# Side-chain changes in a nanobody designed against flagellar FliJ

The target was the bacterial flagellar protein FliJ.

Target sequence: MAKKSKYRLQVLLVIKERAKRACEIALAKAIKQLEEEKKKLEELKLEKKKIEKRIAHERKEMRGKVASGDAKVKDPQIHVNFIRKLEEDLEEIERKIEEQKNEVKRAETHVQRCRSDYILAAQEENMMIKHKELWEKKLKKQLDHEENKMMNEIGNVIHLMRKRM

Starting nanobody, numbered sequentially along the chain: EVQLVESGGGLVQAGGSLRLFCAASGFTVEDHVMAWLRQAPGKRREWVALIYLSGVTVYADSVKDRFTISRDNAKNTVSLQMNSLKPEDTAIYFCARIYLGRVTLWGQGTQVTVSS

Modelled complex:
Amino acid sequence: MAKKSKYRLQVLLVIKERAKRACEIALAKAIKQLEEEKKKLEELKLEKKKIEKRIAHERKEMRGKVASGDAKVKDPQIHVNFIRKLEEDLEEIERKIEEQKNEVKRAETHVQRCRSDYILAAQEENMMIKHKELWEKKLKKQLDHEENKMMNEIGNVIHLMRKRM
Amino acid sequence: EVQLVESGGGLVQAGGSLRLFCAASGFTVEDHVMAWLRQAPGKRREWVALIYLSGVTVYADSVKDRFTISRDNAKNTVSLQMNSLKPEDTAIYFCARIYLGRVTLWGQGTQVTVSS
Repeated sequence: MAKKSKYRLQVLLVIKERAKRACEIALAKAIKQLEEEKKKLEELKLEKKKIEKRIAHERKEMRGKVASGDAKVKDPQIHVNFIRKLEEDLEEIERKIEEQKNEVKRAETHVQRCRSDYILAAQEENMMIKHKELWEKKLKKQLDHEENKMMNEIGNVIHLMRKRM
Repeated sequence: EVQLVESGGGLVQAGGSLRLFCAASGFTVEDHVMAWLRQAPGKRREWVALIYLSGVTVYADSVKDRFTISRDNAKNTVSLQMNSLKPEDTAIYFCARIYLGRVTLWGQGTQVTVSS
């Protein structure tokens, strides 16, 4: 009979607790990184809208001057060159947006992997906690049984002593 | 055809370094919790290091700061870099696949012997 017993898997339980904590921290970091990548994407989309507004404004200005019949357009190549430059800027920002969308997707995949790890580590810890609880219940039943057996033996001795008297 | 094959074991002097490799076939290591365990003569098998899907690593206190578990997803391998080796590190080292705290696949093991 073990008078004082230790849960034999206590070292493993501590390891599972550490794993859960590490996975929790990794998940929090992954979520933060995903939000940062989404913010970068929104900033690029806003920049794209600014370029589109500028192109629309320049085209409207050009049409207004022609339609009024008061267009002293002496350098039409300047307008075409300016709009062409803005269109080049638009193509560049669209490339950056596509690259950033890929970064968001990578961050999303990483969050999913971190979430799966956290769920698994939490399940592993919970299984160990339940195993320890069952072990503690078995130990308590064993100790109560031994105590009851001792009390019955003491009672039998007292009974036998009374008979001799 | 699902298997793990360890390599890189051998004899090394105390204070030395050794790198173990574990090649997996039939499954993708990146999608599983992978581990190194070891068994010294006359002792129970013990956990050495874990690597989770996200790359999170966990180490036994006895090897922390000396050993590094890592994963090469392109080669589908797991490795264990062992530095500052001690005679106490002498053991058969096993690569393992883990699910819910249980080993679901073992390698055959590789012997590491550290002499003084």

Every structure and binding outcome described here was computed, and none was measured.

## 1. Position 53

The swap of L to I at position 53, in the nanobody's CDR2, was predicted to be neutral. Both residues hydrogen-bonded through the backbone to target D117. I53 added packing and a backbone bond to target R113, but binder E30 stopped packing there and binder R71 came near its like charge. These shifts may have cancelled, and the starting design remained the baseline.

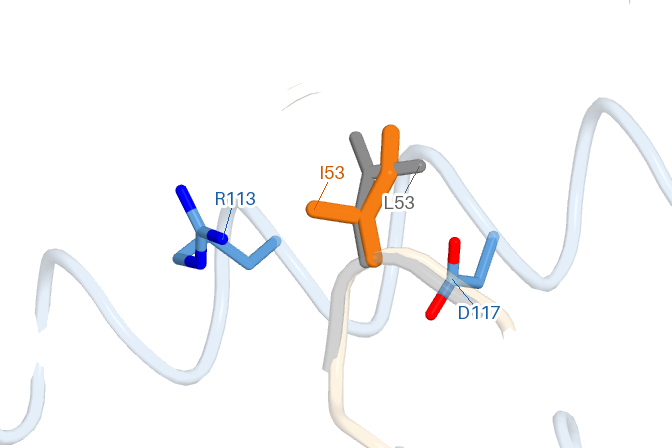
L to I at position 53 beside R113 and D117, with the old side chain gray, the new one orange and target residues blue. In every panel, a dashed line is a polar contact in that particular model; only those that persist from model to model count as bonds in the text.

## 2. Position 56

With V to F at position 56, also in CDR2, computed binding went down sharply. The ring rested on target A22 and C23 just as valine had, so the contacts did not explain the loss. Phenylalanine may have been too bulky to sit well against this helix, and valine was kept.

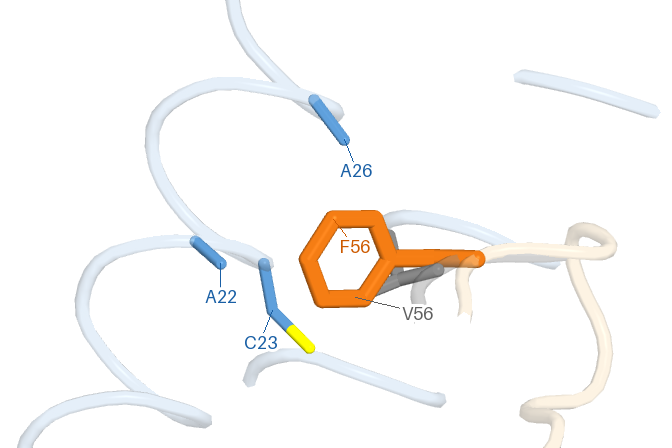
V to F at position 56, with target A22, C23 and A26.

## 3. Position 100

Changing L to F at position 100, in CDR3, left predicted binding about level. F100 kept leucine's packing on target L120 and M127 and its backbone bond to E124, and also reached Q123. Meanwhile, binder Y52 lost its hydrogen bond to E124. The site apparently accepted either hydrophobic residue, and the baseline stood.

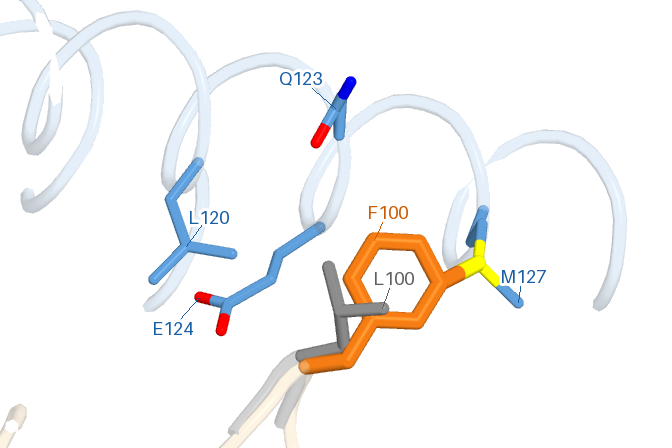
L to F at position 100, with target L120, Q123, E124 and M127.

## 4. Positions 98, 101 and 102

This step combined I to Y at position 98, G to L at position 101 and R to Q at position 102, giving a better predicted binder and a new baseline. Isoleucine had made no stable contact, whereas Y98 packed against and hydrogen-bonded to target K16. L101 retained glycine's backbone bond to target E124 and added packing on K16, E124, M127 and M128. Neither residue at 102 engaged FliJ steadily.

Leucine plausibly covered a greasy patch that glycine had left bare, although this step could not apportion the credit.

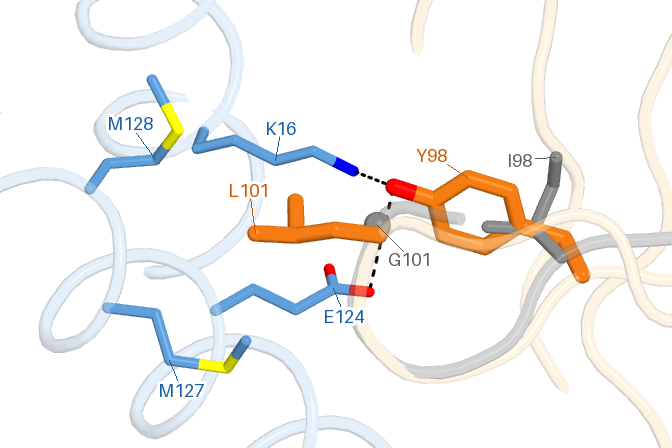
G to L at position 101 and I to Y at position 98, with target K16, E124, M127 and M128.

## 5. Position 53

Repeated on the new baseline, L to I at position 53 ranked about the same. Isoleucine again added contacts with target R113 while keeping the backbone bond to D117, and binder R71 again approached R113. Repulsion between the arginines may have offset any gain, so leucine stayed.

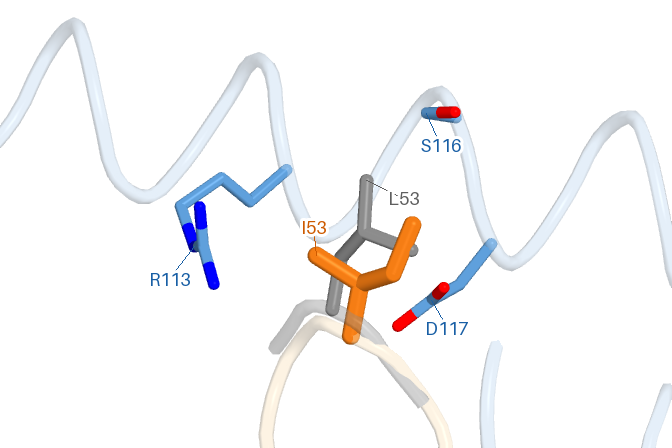
L to I at position 53, with target R113, S116 and D117.

## 6. Positions 31, 54 and 100

Together, D to R at position 31, S to D at position 54 and L to R at position 100 were predicted to be strongly deleterious. The variant could not be placed reliably on FliJ and was dropped. In the baseline, binder D31 of CDR1 formed a salt bridge with target R113, S54 hydrogen-bonded to target D117, and L100 lay on target L120 and Q123. The swaps would have created two like-charge pairs and put a charge on a hydrophobic contact, any of which could have mattered.

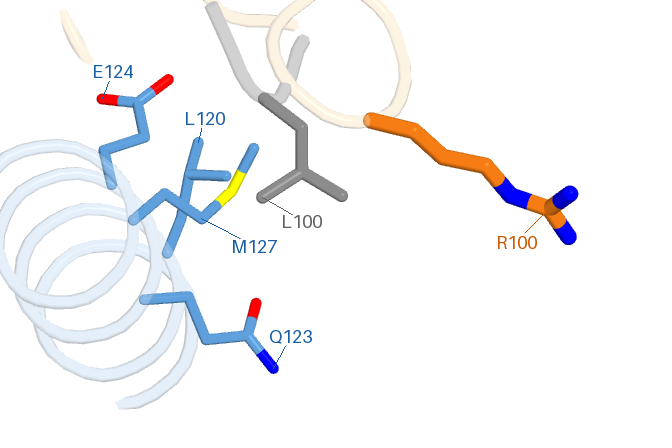
L to R at position 100, overlaid on the earlier design's pose, with target L120, Q123, E124 and M127.

## 7. Positions 54, 98 and 101

Predicted binding was weaker after S to R at position 54, Y to H at position 98 and L to V at position 101, and the set was discarded. R54 lost serine's side-chain bond to target D117 and brought a positive charge close to R113, while the salt bridge from binder D31 disappeared. H98 still bonded to target K16 but no longer packed on it. The shorter V101 lost both K16 and the backbone bond to E124. The cost may have been shared between the two ends of the interface.

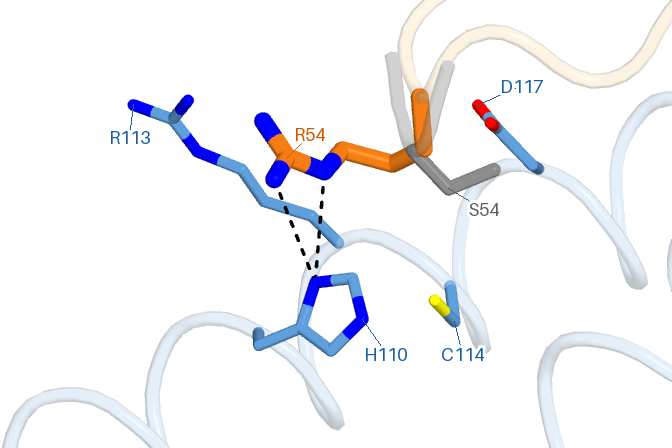
S to R at position 54, with target H110, R113, C114 and D117.

## 8. Positions 31, 53 and 101

The design with D to F at position 31, L to F at position 53 and L to P at position 101 ranked far lower and was not retained. F31 only grazed target R113, where aspartate had formed a salt bridge, while F53 kept the backbone bond to D117 and packed against it. P101 touched only target M127, and binder positions 100 and 101 both lost their backbone bonds to E124. Proline lacks an amide hydrogen and restricts loop shape, making it a likely contributor.

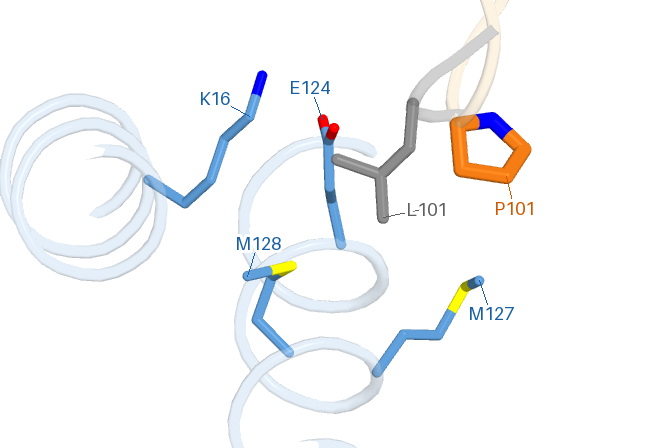
L to P at position 101, with target K16, E124, M127 and M128.

## 9. Positions 31, 52 and 56

Swapping D to T at position 31, Y to N at position 52 and V to I at position 56 produced a much poorer predicted binder. No dependable complex emerged, and the baseline held. Binder Y52 had spanned target A19, C23 and D117, a surface that asparagine was probably too small to cover. The lost charge at 31 or added bulk at 56 could also have contributed.

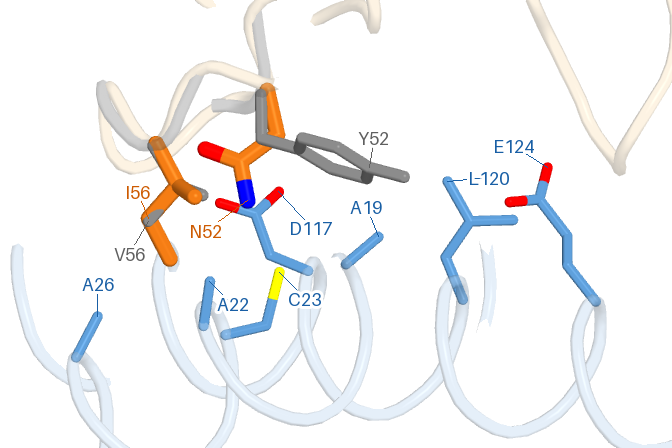
Y to N at position 52 and V to I at position 56, superimposed on the earlier pose, with target residues including A19, A22, C23 and D117.

## 10. Position 102

The reversion of Q to R at position 102 made no appreciable difference to computed binding. Neither side chain held a steady contact with FliJ, suggesting that the gain in step 4 came from the other swaps. Glutamine was carried forward.

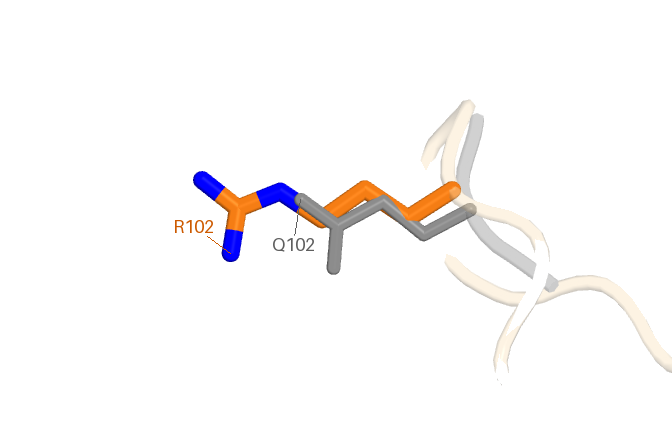
Q to R at position 102, with no target residue near enough to be drawn.

## 11. Position 98

Computed binding went up with Y to S at position 98, and this variant became the baseline. Serine gave up tyrosine's hydrogen bond and packing with target K16 and merely brushed E124, so the contacts did not account for the gain. A smaller residue may have let CDR3 settle more comfortably. Since the tyrosine was dispensable, L101 became the likeliest source of the improvement in step 4.

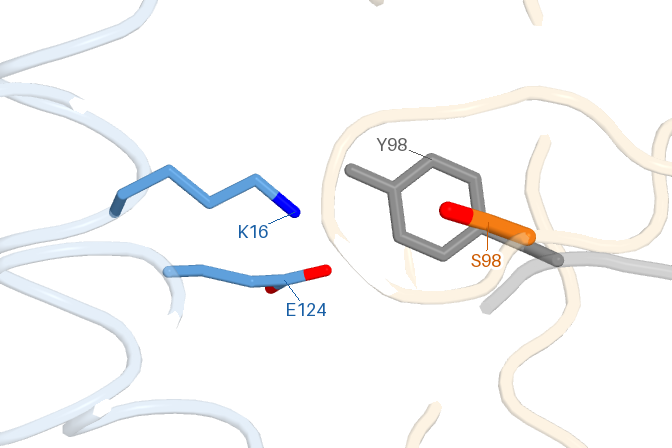
Y to S at position 98, with target K16 and E124.

## 12. Positions 30, 52 and 101

After E to T at position 30, Y to E at position 52 and L to Y at position 101, predicted binding was far weaker. The variant had no trustworthy placement and was set aside. Threonine could not have reproduced the salt bridge from binder E30 to target R113, and E52 would have replaced an aromatic ring with a negative charge near target D117. Y101 may also have crowded the methionine patch, but these effects were not separable.

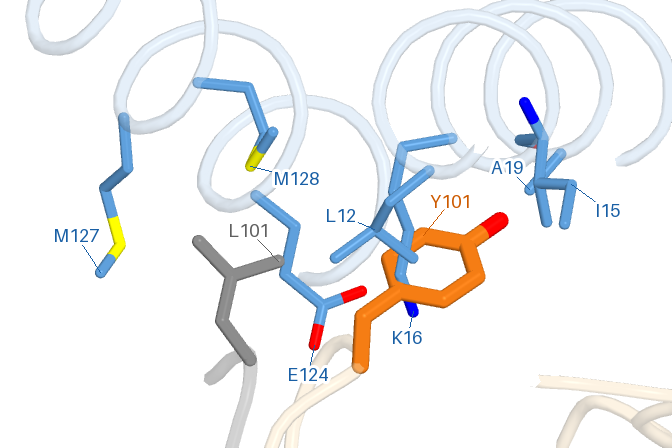
L to Y at position 101, laid onto the earlier pose, with target residues including K16, E124, M127 and M128.

## 13. Position 31

On its own, D to N at position 31 was predicted to be neutral. The salt bridge to target R113 became a hydrogen bond, and binder L53 gained contacts with the same arginine. A polar partner therefore seemed sufficient here, at least with binder E30 still supplying a charge. The baseline kept aspartate.

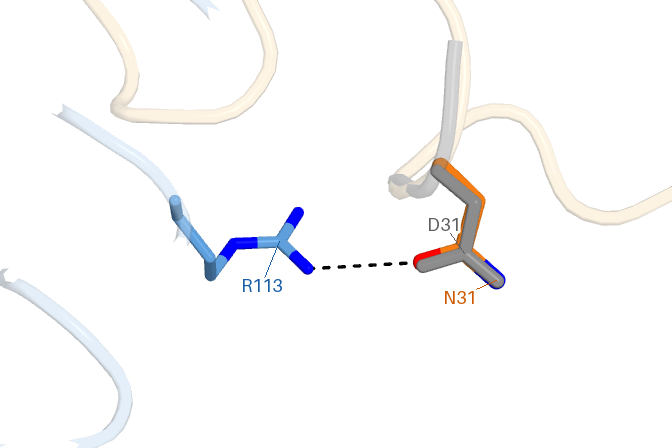
D to N at position 31, with target R113.

## 14. Positions 31, 54 and 100

A step comprising D to Q at position 31, S to K at position 54 and L to N at position 100 ranked far below the baseline. It yielded no convincing bound arrangement and was abandoned. Lysine would have put a long, positive side chain near target R113, where serine had fitted against C114 and D117. Asparagine would have offered target L120 little hydrophobic surface. With the salt bridge at 31 also removed, no single cause could be assigned.

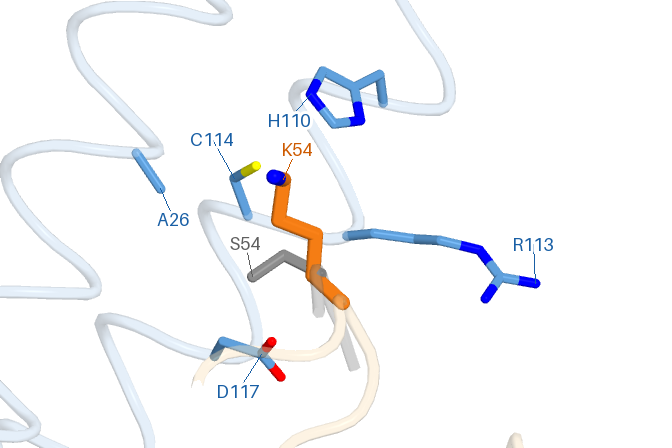
S to K at position 54, overlaid on the earlier pose, with target residues including R113, C114 and D117.

## 15. Position 98

Predicted binding was essentially unchanged by S to T at position 98. Serine's marginal contact with target E124 disappeared, consistent with this position needing no direct hold on FliJ. Serine was retained.

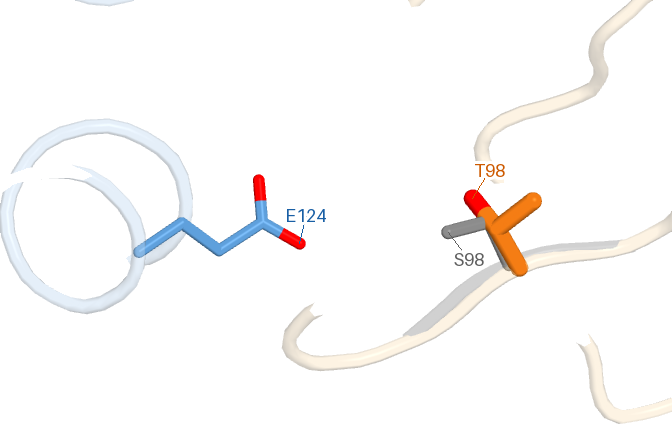
S to T at position 98, with target E124.

## 16. Position 58

Replacing V with D at position 58, in CDR2, was predicted to be deleterious, so valine stayed. Aspartate traded valine's packing on target I15 and A19 for a salt bridge with R18, and binder K64 came close to that arginine. An exposed ion pair evidently did not make up for the lost hydrophobic contact.

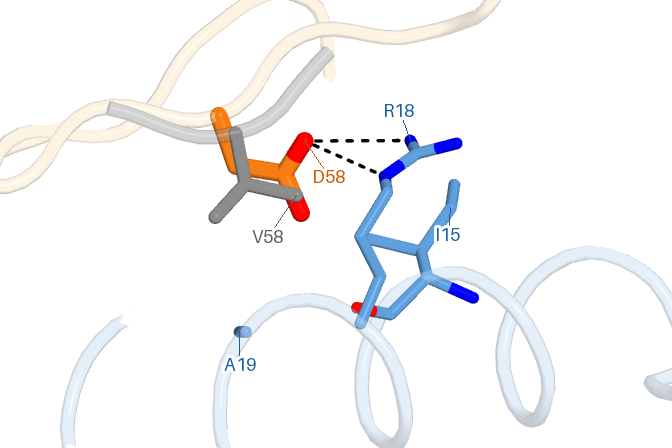
V to D at position 58, with target I15, R18 and A19.

## 17. Position 58

With V to Y at position 58, the design was a far poorer predicted binder and was rejected. Tyrosine lay against target R18 instead of I15 and A19. Binder W47 also lost its packing on target L12, and binder V56 its packing on A22, suggesting that the large ring had pushed this face of the nanobody away.

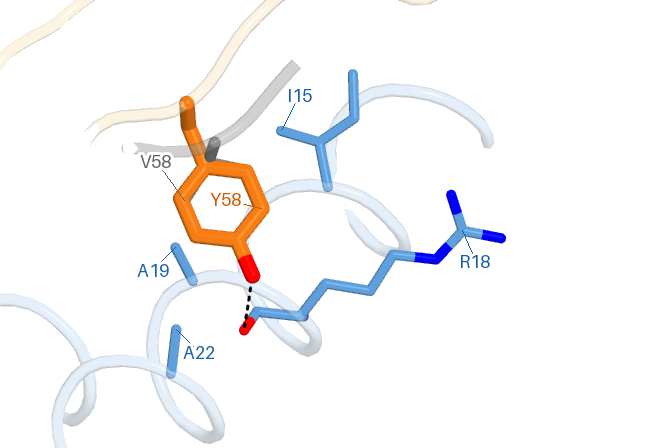
V to Y at position 58, with target I15, R18, A19 and A22.

## What FliJ asks of a binder

The best design came from step 11 and carried I to S at position 98, G to L at position 101 and R to Q at position 102. It ranked far higher than the starting nanobody, with a confidently predicted interface.

Final sequence: EVQLVESGGGLVQAGGSLRLFCAASGFTVEDHVMAWLRQAPGKRREWVALIYLSGVTVYADSVKDRFTISRDNAKNTVSLQMNSLKPEDTAIYFCARSYLLQVTLWGQGTQVTVSS

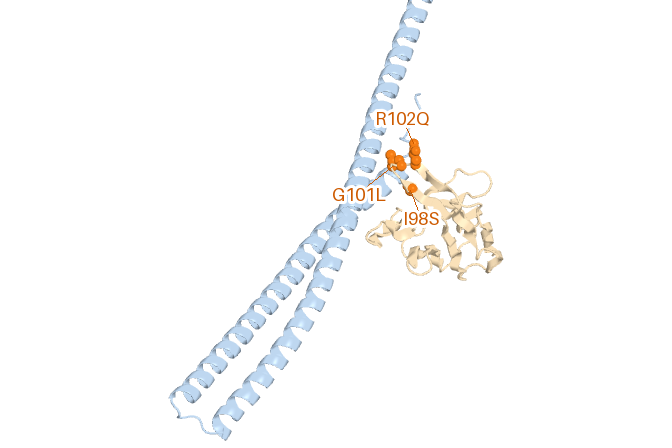
The final complex, with FliJ pale blue, the nanobody pale orange and the side chains that differ from the start as orange spheres.

The predictions favored hydrophobic CDR3 residues on the target patch formed by L120, M127 and M128: leucine or phenylalanine at binder position 100 and leucine at 101, with both backbones bonded to target E124. Serine or threonine suited position 98, while 102 accepted glutamine or arginine.

Along the target helix from L12 to C23, the favored designs packed W47 and Y52 alongside compact valines at 56 and 58. Near target R113 and D117, they carried E30, aspartate or asparagine at 31, leucine or isoleucine at 53, and a small hydrogen-bonding serine at 54.

The clearest things to avoid were aromatic bulk at 56 or 58 and an acid at 58. The predictions also disfavored charge at 54, loss of the ring at 52, polar residues at 100 and proline at 101, although those swaps were only tested in combination.